Scientist: A lone phenylalanine lies on a strand in the otherwise largely polar binding site of our target, a DUF736 domain-containing protein.

The target sequence is: MATIGTFTQTDTGFSGDITTLTINAEKVSIVMVDDGTHENAPTHRVYLGKAEIGAGWAKVSTEKREYLSVKIDDPSLPAPLYARLFADEGGRTHSLIWSRTEDRSSNRSAGARPGRRRQG

The starting nanobody is: QLQLQESGPGLVKPSETLSLTCTVSGGSVRTRNSYNGWIRQPPGKGLEWIGHIHVSGVTFYNPSLENRVTISVDTSKNQFSLKLSSVTAADTAVYYCARGRFYRYPPHLFEYRGQGTLVTVSS

Backbone model:
Amino acid sequence: MATIGTFTQTDTGFSGDITTLTINAEKVSIVMVDDGTHENAPTHRVYLGKAEIGAGWAKVSTEKREYLSVKIDDPSLPAPLYARLFADEGGRTHSLIWSRTEDRSSNRSAGARPGRRRQG
Amino acid sequence: QLQLQESGPGLVKPSETLSLTCTVSGGSVRTRNSYNGWIRQPPGKGLEWIGHIHVSGVTFYNPSLENRVTISVDTSKNQFSLKLSSVTAADTAVYYCARGRFYRYPPHLFEYRGQGTLVTVSS
């Protein structure tokens, strides 16, 4: 896992940078939108300038940690980039944390049931 | 337009439970990018955060009140509620339902609130 960005709060959401070996995006904005009632609808949109490059979903973990689940997907990327935005110690800045997902979409499934890992 | 409206008794006897309901109109109580909650202002004092709830059901309560507070959501009525048990005269205040943005710092900022309702605790 790696920190790939640092963000600060703005009037409309968050602003910061994303940096990896191949990505160097400055002045990325994460903007809160009306999330409606559909649980899959994003709560935020991600922009680089005027270009929409992704979306975010406000989440609360079972440990009562607030975070933003972020997806960056752009034609220049070989695959979507998934990361989580967490408040740093003190809460003034937020770190965008990437981790290599081991088949999380299929989710051993069961192991990712609310609150518990499966063994076996 | 999003509107929040408090309802409930204005007078509660000591040791009983204060119960208030907030009706949300012009928007949904099922917001995931924000949370719904309660604040109060005792006479002559500043605003005090009581607690809030996210649509996932996760609740956050002021530690000084947490043993007496329950906040819940009724999505079918587009409402959320406050119950504060074992009240005393110190719980006399104007109570507001409120909605704030999902973020960690500064905590407990609320962007919208109702008109407020005075609840007096008196025998």
């Amino acid at each position: 896992m790696a920190t790939i960005g640092t963000f600060t709060q703005t009037d409309t959401g968050f602003s910061g940078d994303i940096t990896t070996l191949t990505i160097n995006a400055e002045k990325v904005s994460i903007v809160m939108v009306d999330d409606g009632t559909h649980e899959n609808a994003p709560t935020h949109r991600v922009y680089l300038g005027k270009a929409e490059i992704g979306a975010g979903w406000a989440k609360v973990s079972t440990e009562k940690r607030e975070y933003l689940s972020v997806k960056i997907d752009d034609p220049s990327l070989p695959a979507p980039l998934y990361a989580r935005l967490f408040a740093d110690e003190g809460g003034r800045t937020h770190s965008l944390i990437w981790s290599r997902t081991e088949d999380r979409s299929s989710n051993r499934s069961a192991g990712a049931r609310p609150g518990r890992r499966r063994q076996g | 337009q999003l509107q929040l409206q408090e309802s409930g008794p204005g007078l509660v006897k000591p040791s009983e439970t204060l119960s208030l309901t907030c009706t949300v109109s012009g928007g949904s109580v099922r917001t995931r990018n924000s949370y719904n909650g309660w604040i109060r202002q005792p006479p002559g004092k500043g605003l005090e955060w009581i607690g809030h709830i996210h649509v996932s059901g996760v609740t956050f309560y002021n530690p000084s009140l947490e043993n007496r507070v329950t906040i819940s959501v009724d999505t079918s009525k587009n409402q959320f509620s406050l119950k504060l048990s074992s009240v005393t005269a110190a719980d006399t205040a104007v109570y507001y339902c409120a909605r704030g943005r999902f973020y960690r710092y500064p905590p407990h900022l609320f962007e919208y609130r109702g008109q407020g309702t005075l609840v007096t605790v008196s025998s």

Colleague: Every structure and binding effect here is a computed best guess, not a measurement. Numbering runs sequentially along each chain, not by an antibody scheme. Swapped residues are always the binder's, and their contacts the target's.

Scientist: In CDR3, Y103 rests against target Q9. Does Y to F at position 103 strengthen, weaken or preserve binding?

Colleague: Strengthens it, by this estimate, so we keep it. F103 nestles among target F14, E66, Y67, L85 and H94, its backbone hydrogen-bonding to Q9 and E66. Losing the hydroxyl probably lets the ring enter a largely nonpolar pocket.

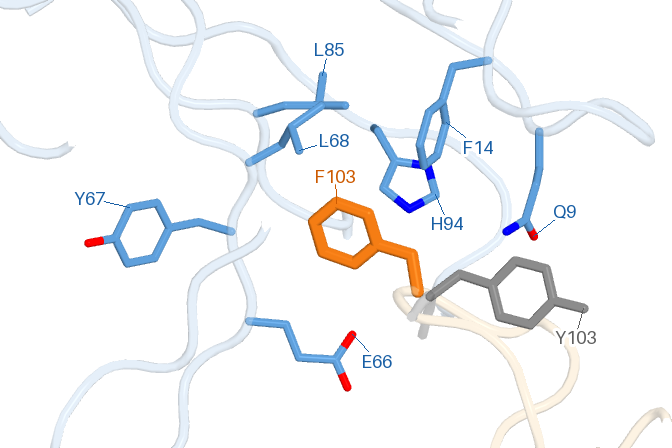
Y to F at position 103, old side chain gray and new orange, with target Q9, F14 and Y67 in blue. The close-ups each come from a single predicted structure, whose polar contacts are dashed; only those that persist from model to model count as bonds in the text.

Scientist: N33 touches target M32 and T43 and bonds to V33 and D35, while R104 grazes Q9. Should N to Y at position 33 with R to Y at 104 improve things?

Colleague: No, expect a decline. Y33 spreads along target M32 to D35 and Y104 bonds to H44, but binder Y35 loses target E66. The added rings may displace neighbouring contacts.

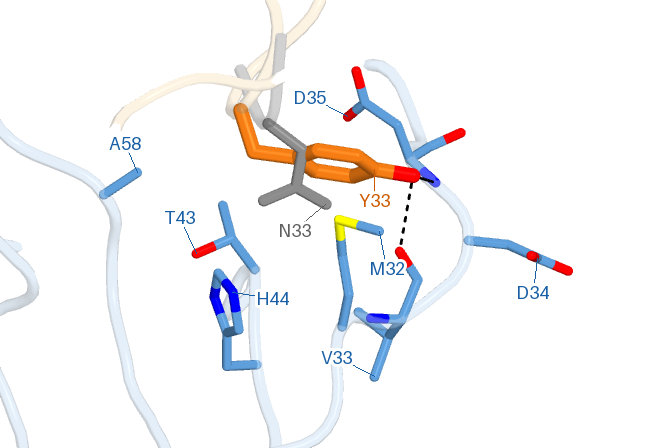
N to Y at position 33, with target M32, D35 and T43.

Scientist: T31 skims target D35, and R101 bonds to the backbone of T10 and D11. How do T to S at position 31 and R to L at 101 affect the bound state?

Colleague: It is essentially unaltered in the prediction. L101 leans on target M32, perhaps offsetting the lost hydrogen bonds.

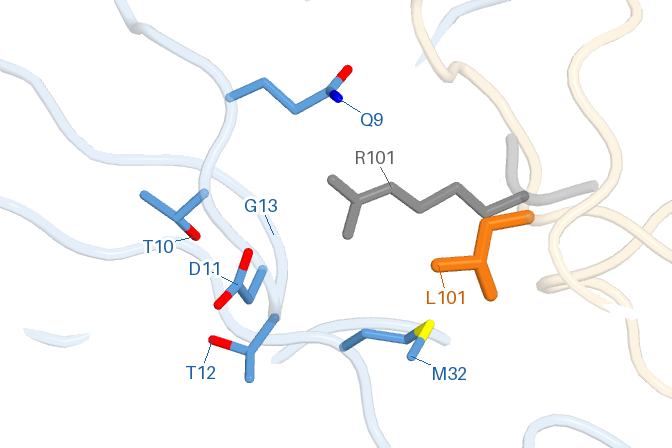
R to L at position 101, with target T10, D11 and M32.

Scientist: R32 bonds to the target's loop at D35, H38, E39 and A41. Does R to D at both position 32 and position 101, the contact with T10 and D11, make a stronger partner?

Colleague: No, a far weaker one is predicted, with no reliable placement. The acidic site probably repels the new carboxylates.

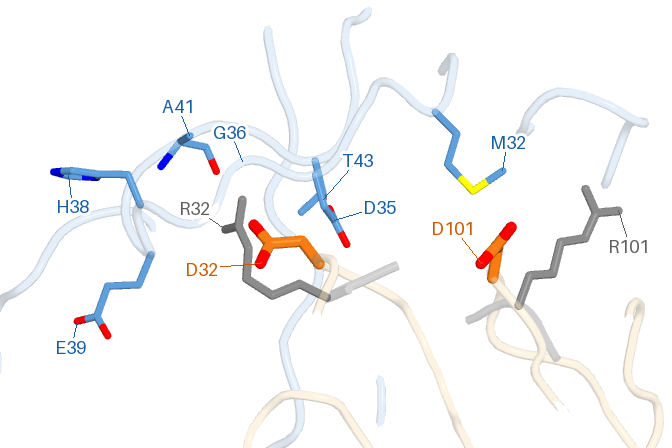
R to D at positions 32 and 101, laid onto the earlier pose, with target D35 and E39.

Scientist: R104 brushes target Q9, and Y105 lies against G91 and R92. What is your estimate for R to K at position 104 with Y to T at 105?

Colleague: Predicted binding is preserved. Neither replacement holds a steady contact, suggesting these side chains contribute little.

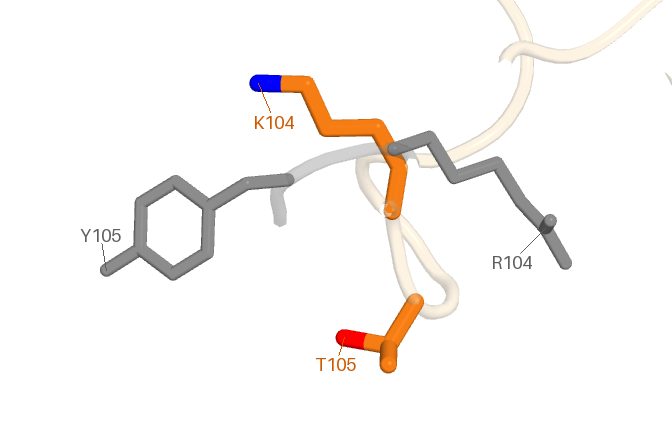
R to K at position 104 and Y to T at 105, with the old binder laid onto the new pose.

Scientist: Should Y to S at position 105 alone help, removing that ring from target G91 and R92?

Colleague: No, expect no meaningful change. Serine finds no lasting partner, so the ring seems dispensable.

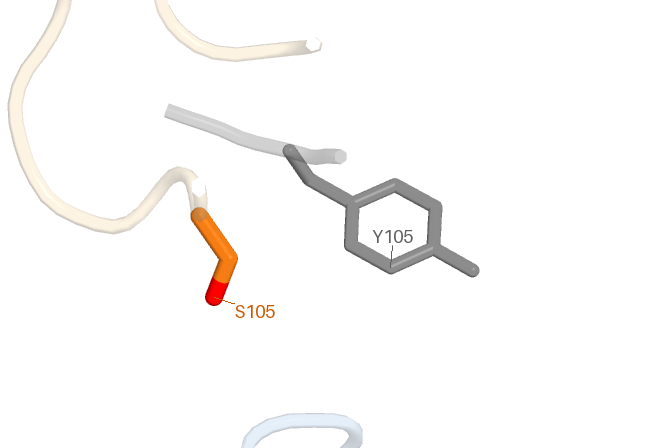
Y to S at position 105, with the old binder laid onto the new pose.

Scientist: V58 in CDR2 meets target V60 and K64, while R101 holds T10 and D11. What do V to Q at position 58 and R to S at 101 do to the complex?

Colleague: They destabilise it, as modelled. Q58 keeps target V60 and bonds to the S61 backbone but leaves K64, and S101 has no steady contact. Either loss could be responsible.

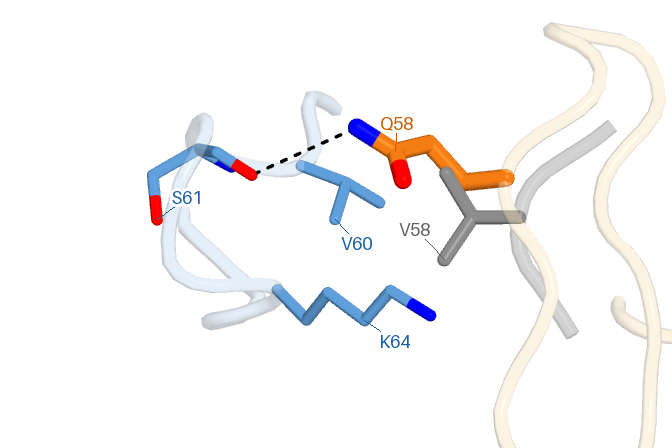
V to Q at position 58, with target V60, S61 and K64.

Scientist: Does combining R to L at position 101 with Y to S at 105, beside target D11 and G91 respectively, give a stronger partner?

Colleague: No, an equivalent one is expected. L101 again finds target M32, which might explain why leucine is tolerated there.

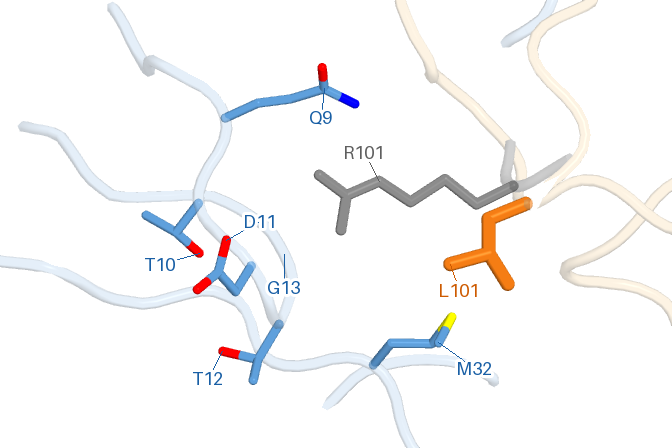
R to L at position 101, with target T10, D11 and M32.

Scientist: N33 bonds to target V33 and D35, and R104 just reaches Q9. Which way does binding go with N to L at position 33 and R to L at 104?

Colleague: It holds level, by this estimate. L33 lacks those bonds but touches target M32, D35, G36 and T43, while L104 sits free. Nonpolar contact may compensate for the polar links.

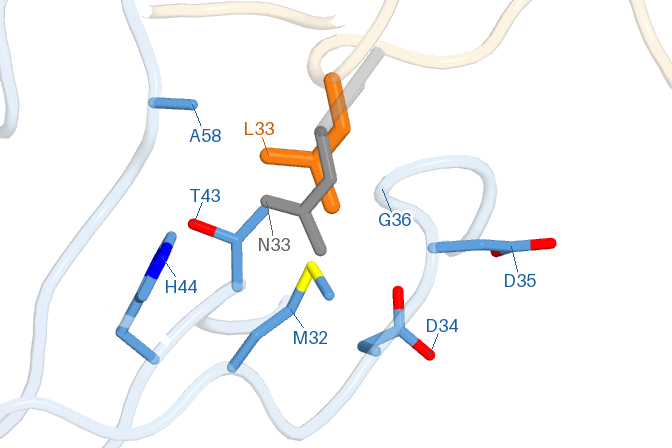
N to L at position 33, with target M32, D35 and T43.

Scientist: T31 grazes target D35, and R32 grips the loop backbone around E39. Should we expect a gain from T to R at position 31 with R to H at 32?

Colleague: No, expect much the same. H32 loses the bonds to target H38, E39 and A41, while R31 forms salt bridges with D34 and D35. The positive charge may serve equally well next door.

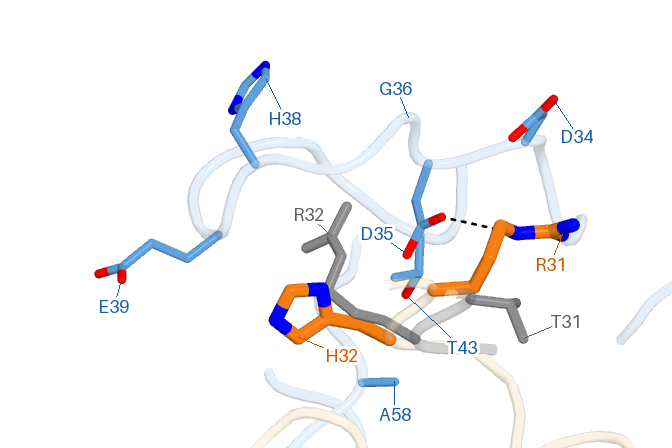
T to R at position 31 and R to H at 32, with target D34, D35 and E39.

Scientist: R30 skims target T37, and F103 fills the F14 pocket. How would you characterise R to K at position 30 with F to Y at 103?

Colleague: The modelled bound state is destabilised. K30 stays peripheral, while Y103 leaves the pocket for target Q9. That echoes the starting design and points to the hydroxyl.

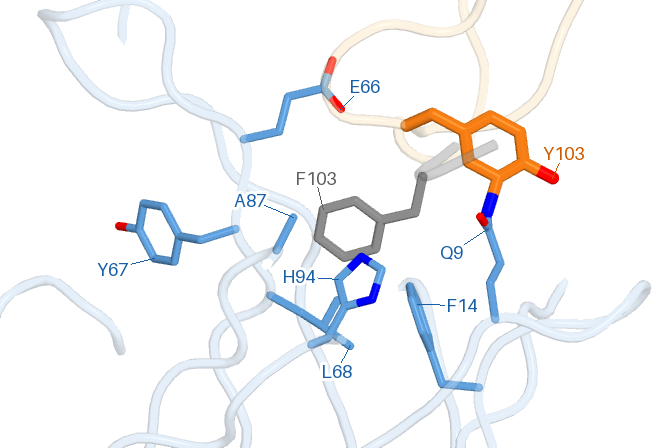
F to Y at position 103, with target Q9, F14 and E66.

Scientist: N33 adjoins target M32 and T43, and F102 covers A58, K59, V60, E66 and Y67. Do N to Y at position 33 and F to Y at 102 make a stronger partner?

Colleague: No, a far weaker one is predicted. This mutant has no trustworthy pose, so crowding is only a guess, and neither swap can be singled out.

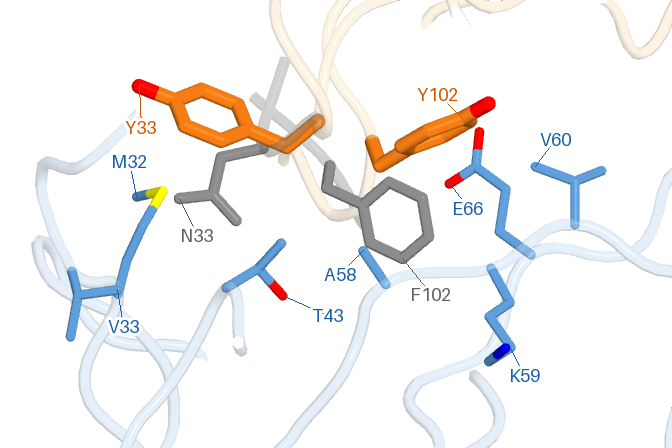
N to Y at position 33 and F to Y at 102, with target M32, V60 and E66.

Scientist: With F103 against target F14 and R104 near Q9, how does binding respond to F to I at position 103 and R to V at 104?

Colleague: It weakens, by this estimate. I103 still occupies the pocket, but its backbone bonds to target Q9 and E66 disappear, and binder Y35 loses E66 too. Being nonpolar may not suffice without the matching shape.

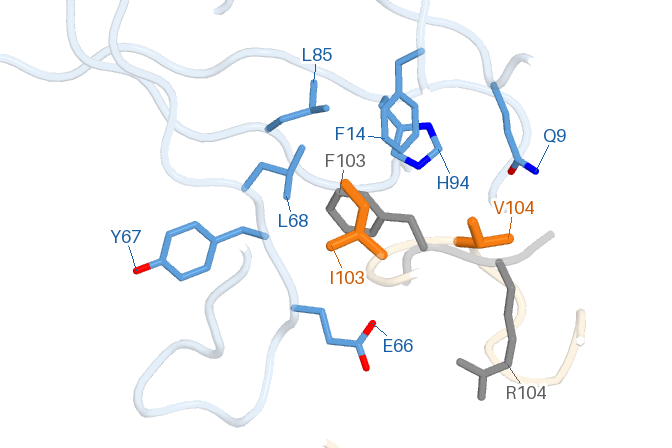
F to I at position 103 and R to V at 104, with target Q9, F14 and E66.

Scientist: N33 meets target M32, V33, D35 and T43, whereas N36 has no steady contact. Should N to I at position 33 with N to W at 36 improve the binder?

Colleague: Yes, improvement is expected, and this mutant becomes the best design so far. I33 presses against target M32, D34 and T43. W36 stays off the target, but antibody cores normally have tryptophan there, so it may support the fold. Their contributions cannot be separated.

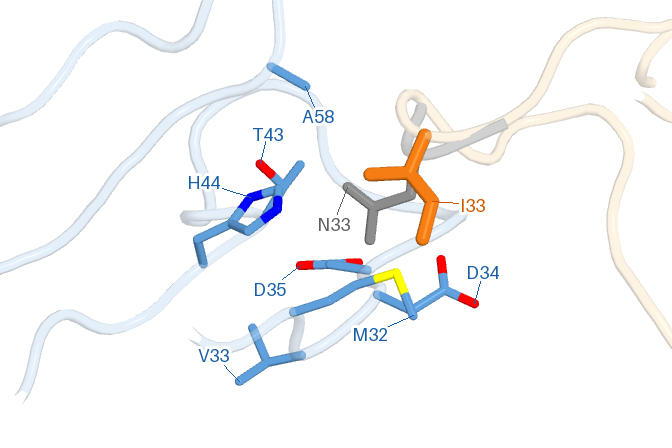
N to I at position 33, with target M32, D34 and T43.

Scientist: Binder Y35 hydrogen-bonds to target E66, and binder F60 lies along K64. What is the impact of Y to S at position 35 with F to L at 60?

Colleague: The predicted complex is destabilised. Both replacements lose contact, and binder T59 loses its backbone bond to target K64. The smaller side chains probably cannot reach.

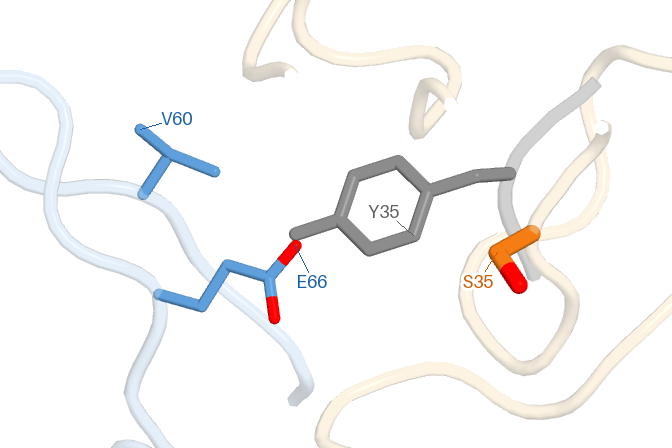
Y to S at position 35, with target V60 and E66.

Scientist: T31 now bonds to target D34, and F102 spans A58, K59, V60 and E66. Do T to S at position 31 and F to L at 102 give a stronger partner than the best design so far?

Colleague: Yes, a far stronger one is predicted, and both swaps carry forward. L102 keeps target V60 and E66. Target D35 now touches binder S31, bonds backbone to backbone with R32 and forms a salt bridge with R101. The smaller leucine may let the loops resettle, though no mutant isolates it.

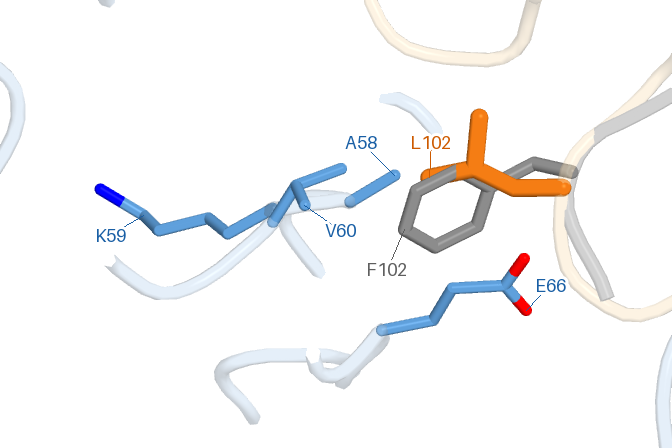
F to L at position 102, with target V60 and E66 and the old binder laid onto the new pose.

Scientist: R32 contacts target D35, G36 and E39, while F103 meets F14, A58, E66, Y67 and L68. What is your estimate for R to N at position 32 with F to V at 103?

Colleague: Predicted binding weakens greatly. V103 keeps only target F14 and a backbone bond to E66, N32 holds E39, and binder R101 loses its salt bridge. Valine probably underfills the pocket, and the lost charge may add to the cost.

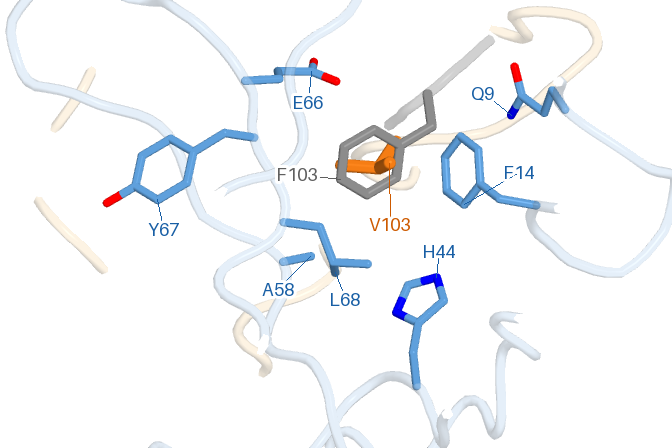
F to V at position 103, with target F14, Y67 and L68.

Scientist: Binder F60 rests on target V60 and K64. Should F to Y at position 60 help?

Colleague: No, expect no meaningful change, so phenylalanine stays. Y60 bonds to the target's K64 backbone but leaves V60, apparently an even trade.

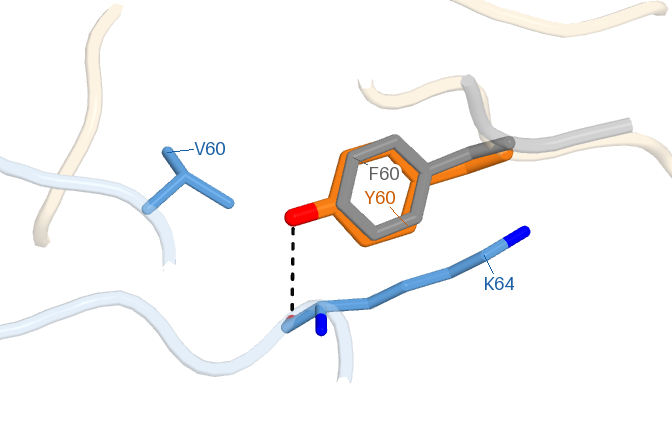
F to Y at position 60, with target V60 and K64.

Scientist: Which design comes out on top?

Colleague: The one carrying S31, I33, W36, L102 and F103, predicted to bind far better than the start, with a confidently modelled interface.

Its sequence is: QLQLQESGPGLVKPSETLSLTCTVSGGSVRSRISYWGWIRQPPGKGLEWIGHIHVSGVTFYNPSLENRVTISVDTSKNQFSLKLSSVTAADTAVYYCARGRLFRYPPHLFEYRGQGTLVTVSS

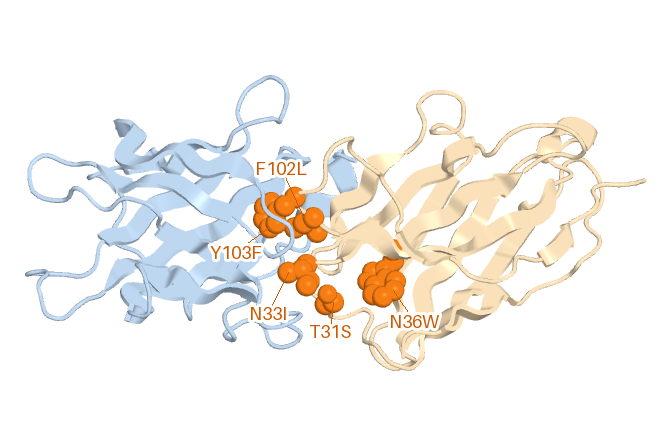
The final complex, target pale blue and binder pale orange, with side chains that differ from the start as orange spheres.

Scientist: So what does this target want from a binder?

Colleague: The predictions most clearly favor phenylalanine at binder position 103, in the pocket lined by target F14, Y67 and L68. Nearby, they favor binder L102 and Y35 against target V60 and E66, with valine at 58 and an aromatic at 60 along target K64. They also favor positive charge facing the target's acidic loop, as from binder R32 and R101, alongside a small residue at 31 and isoleucine at 33 paired with tryptophan at 36. Binder positions 104 and 105 look tolerant.

Mostly on the evidence of paired swaps, they disfavor aspartate at binder positions 32 and 101, tyrosine at 33 or 102, shrinking 35 and 60 together, and tyrosine, isoleucine or valine at 103.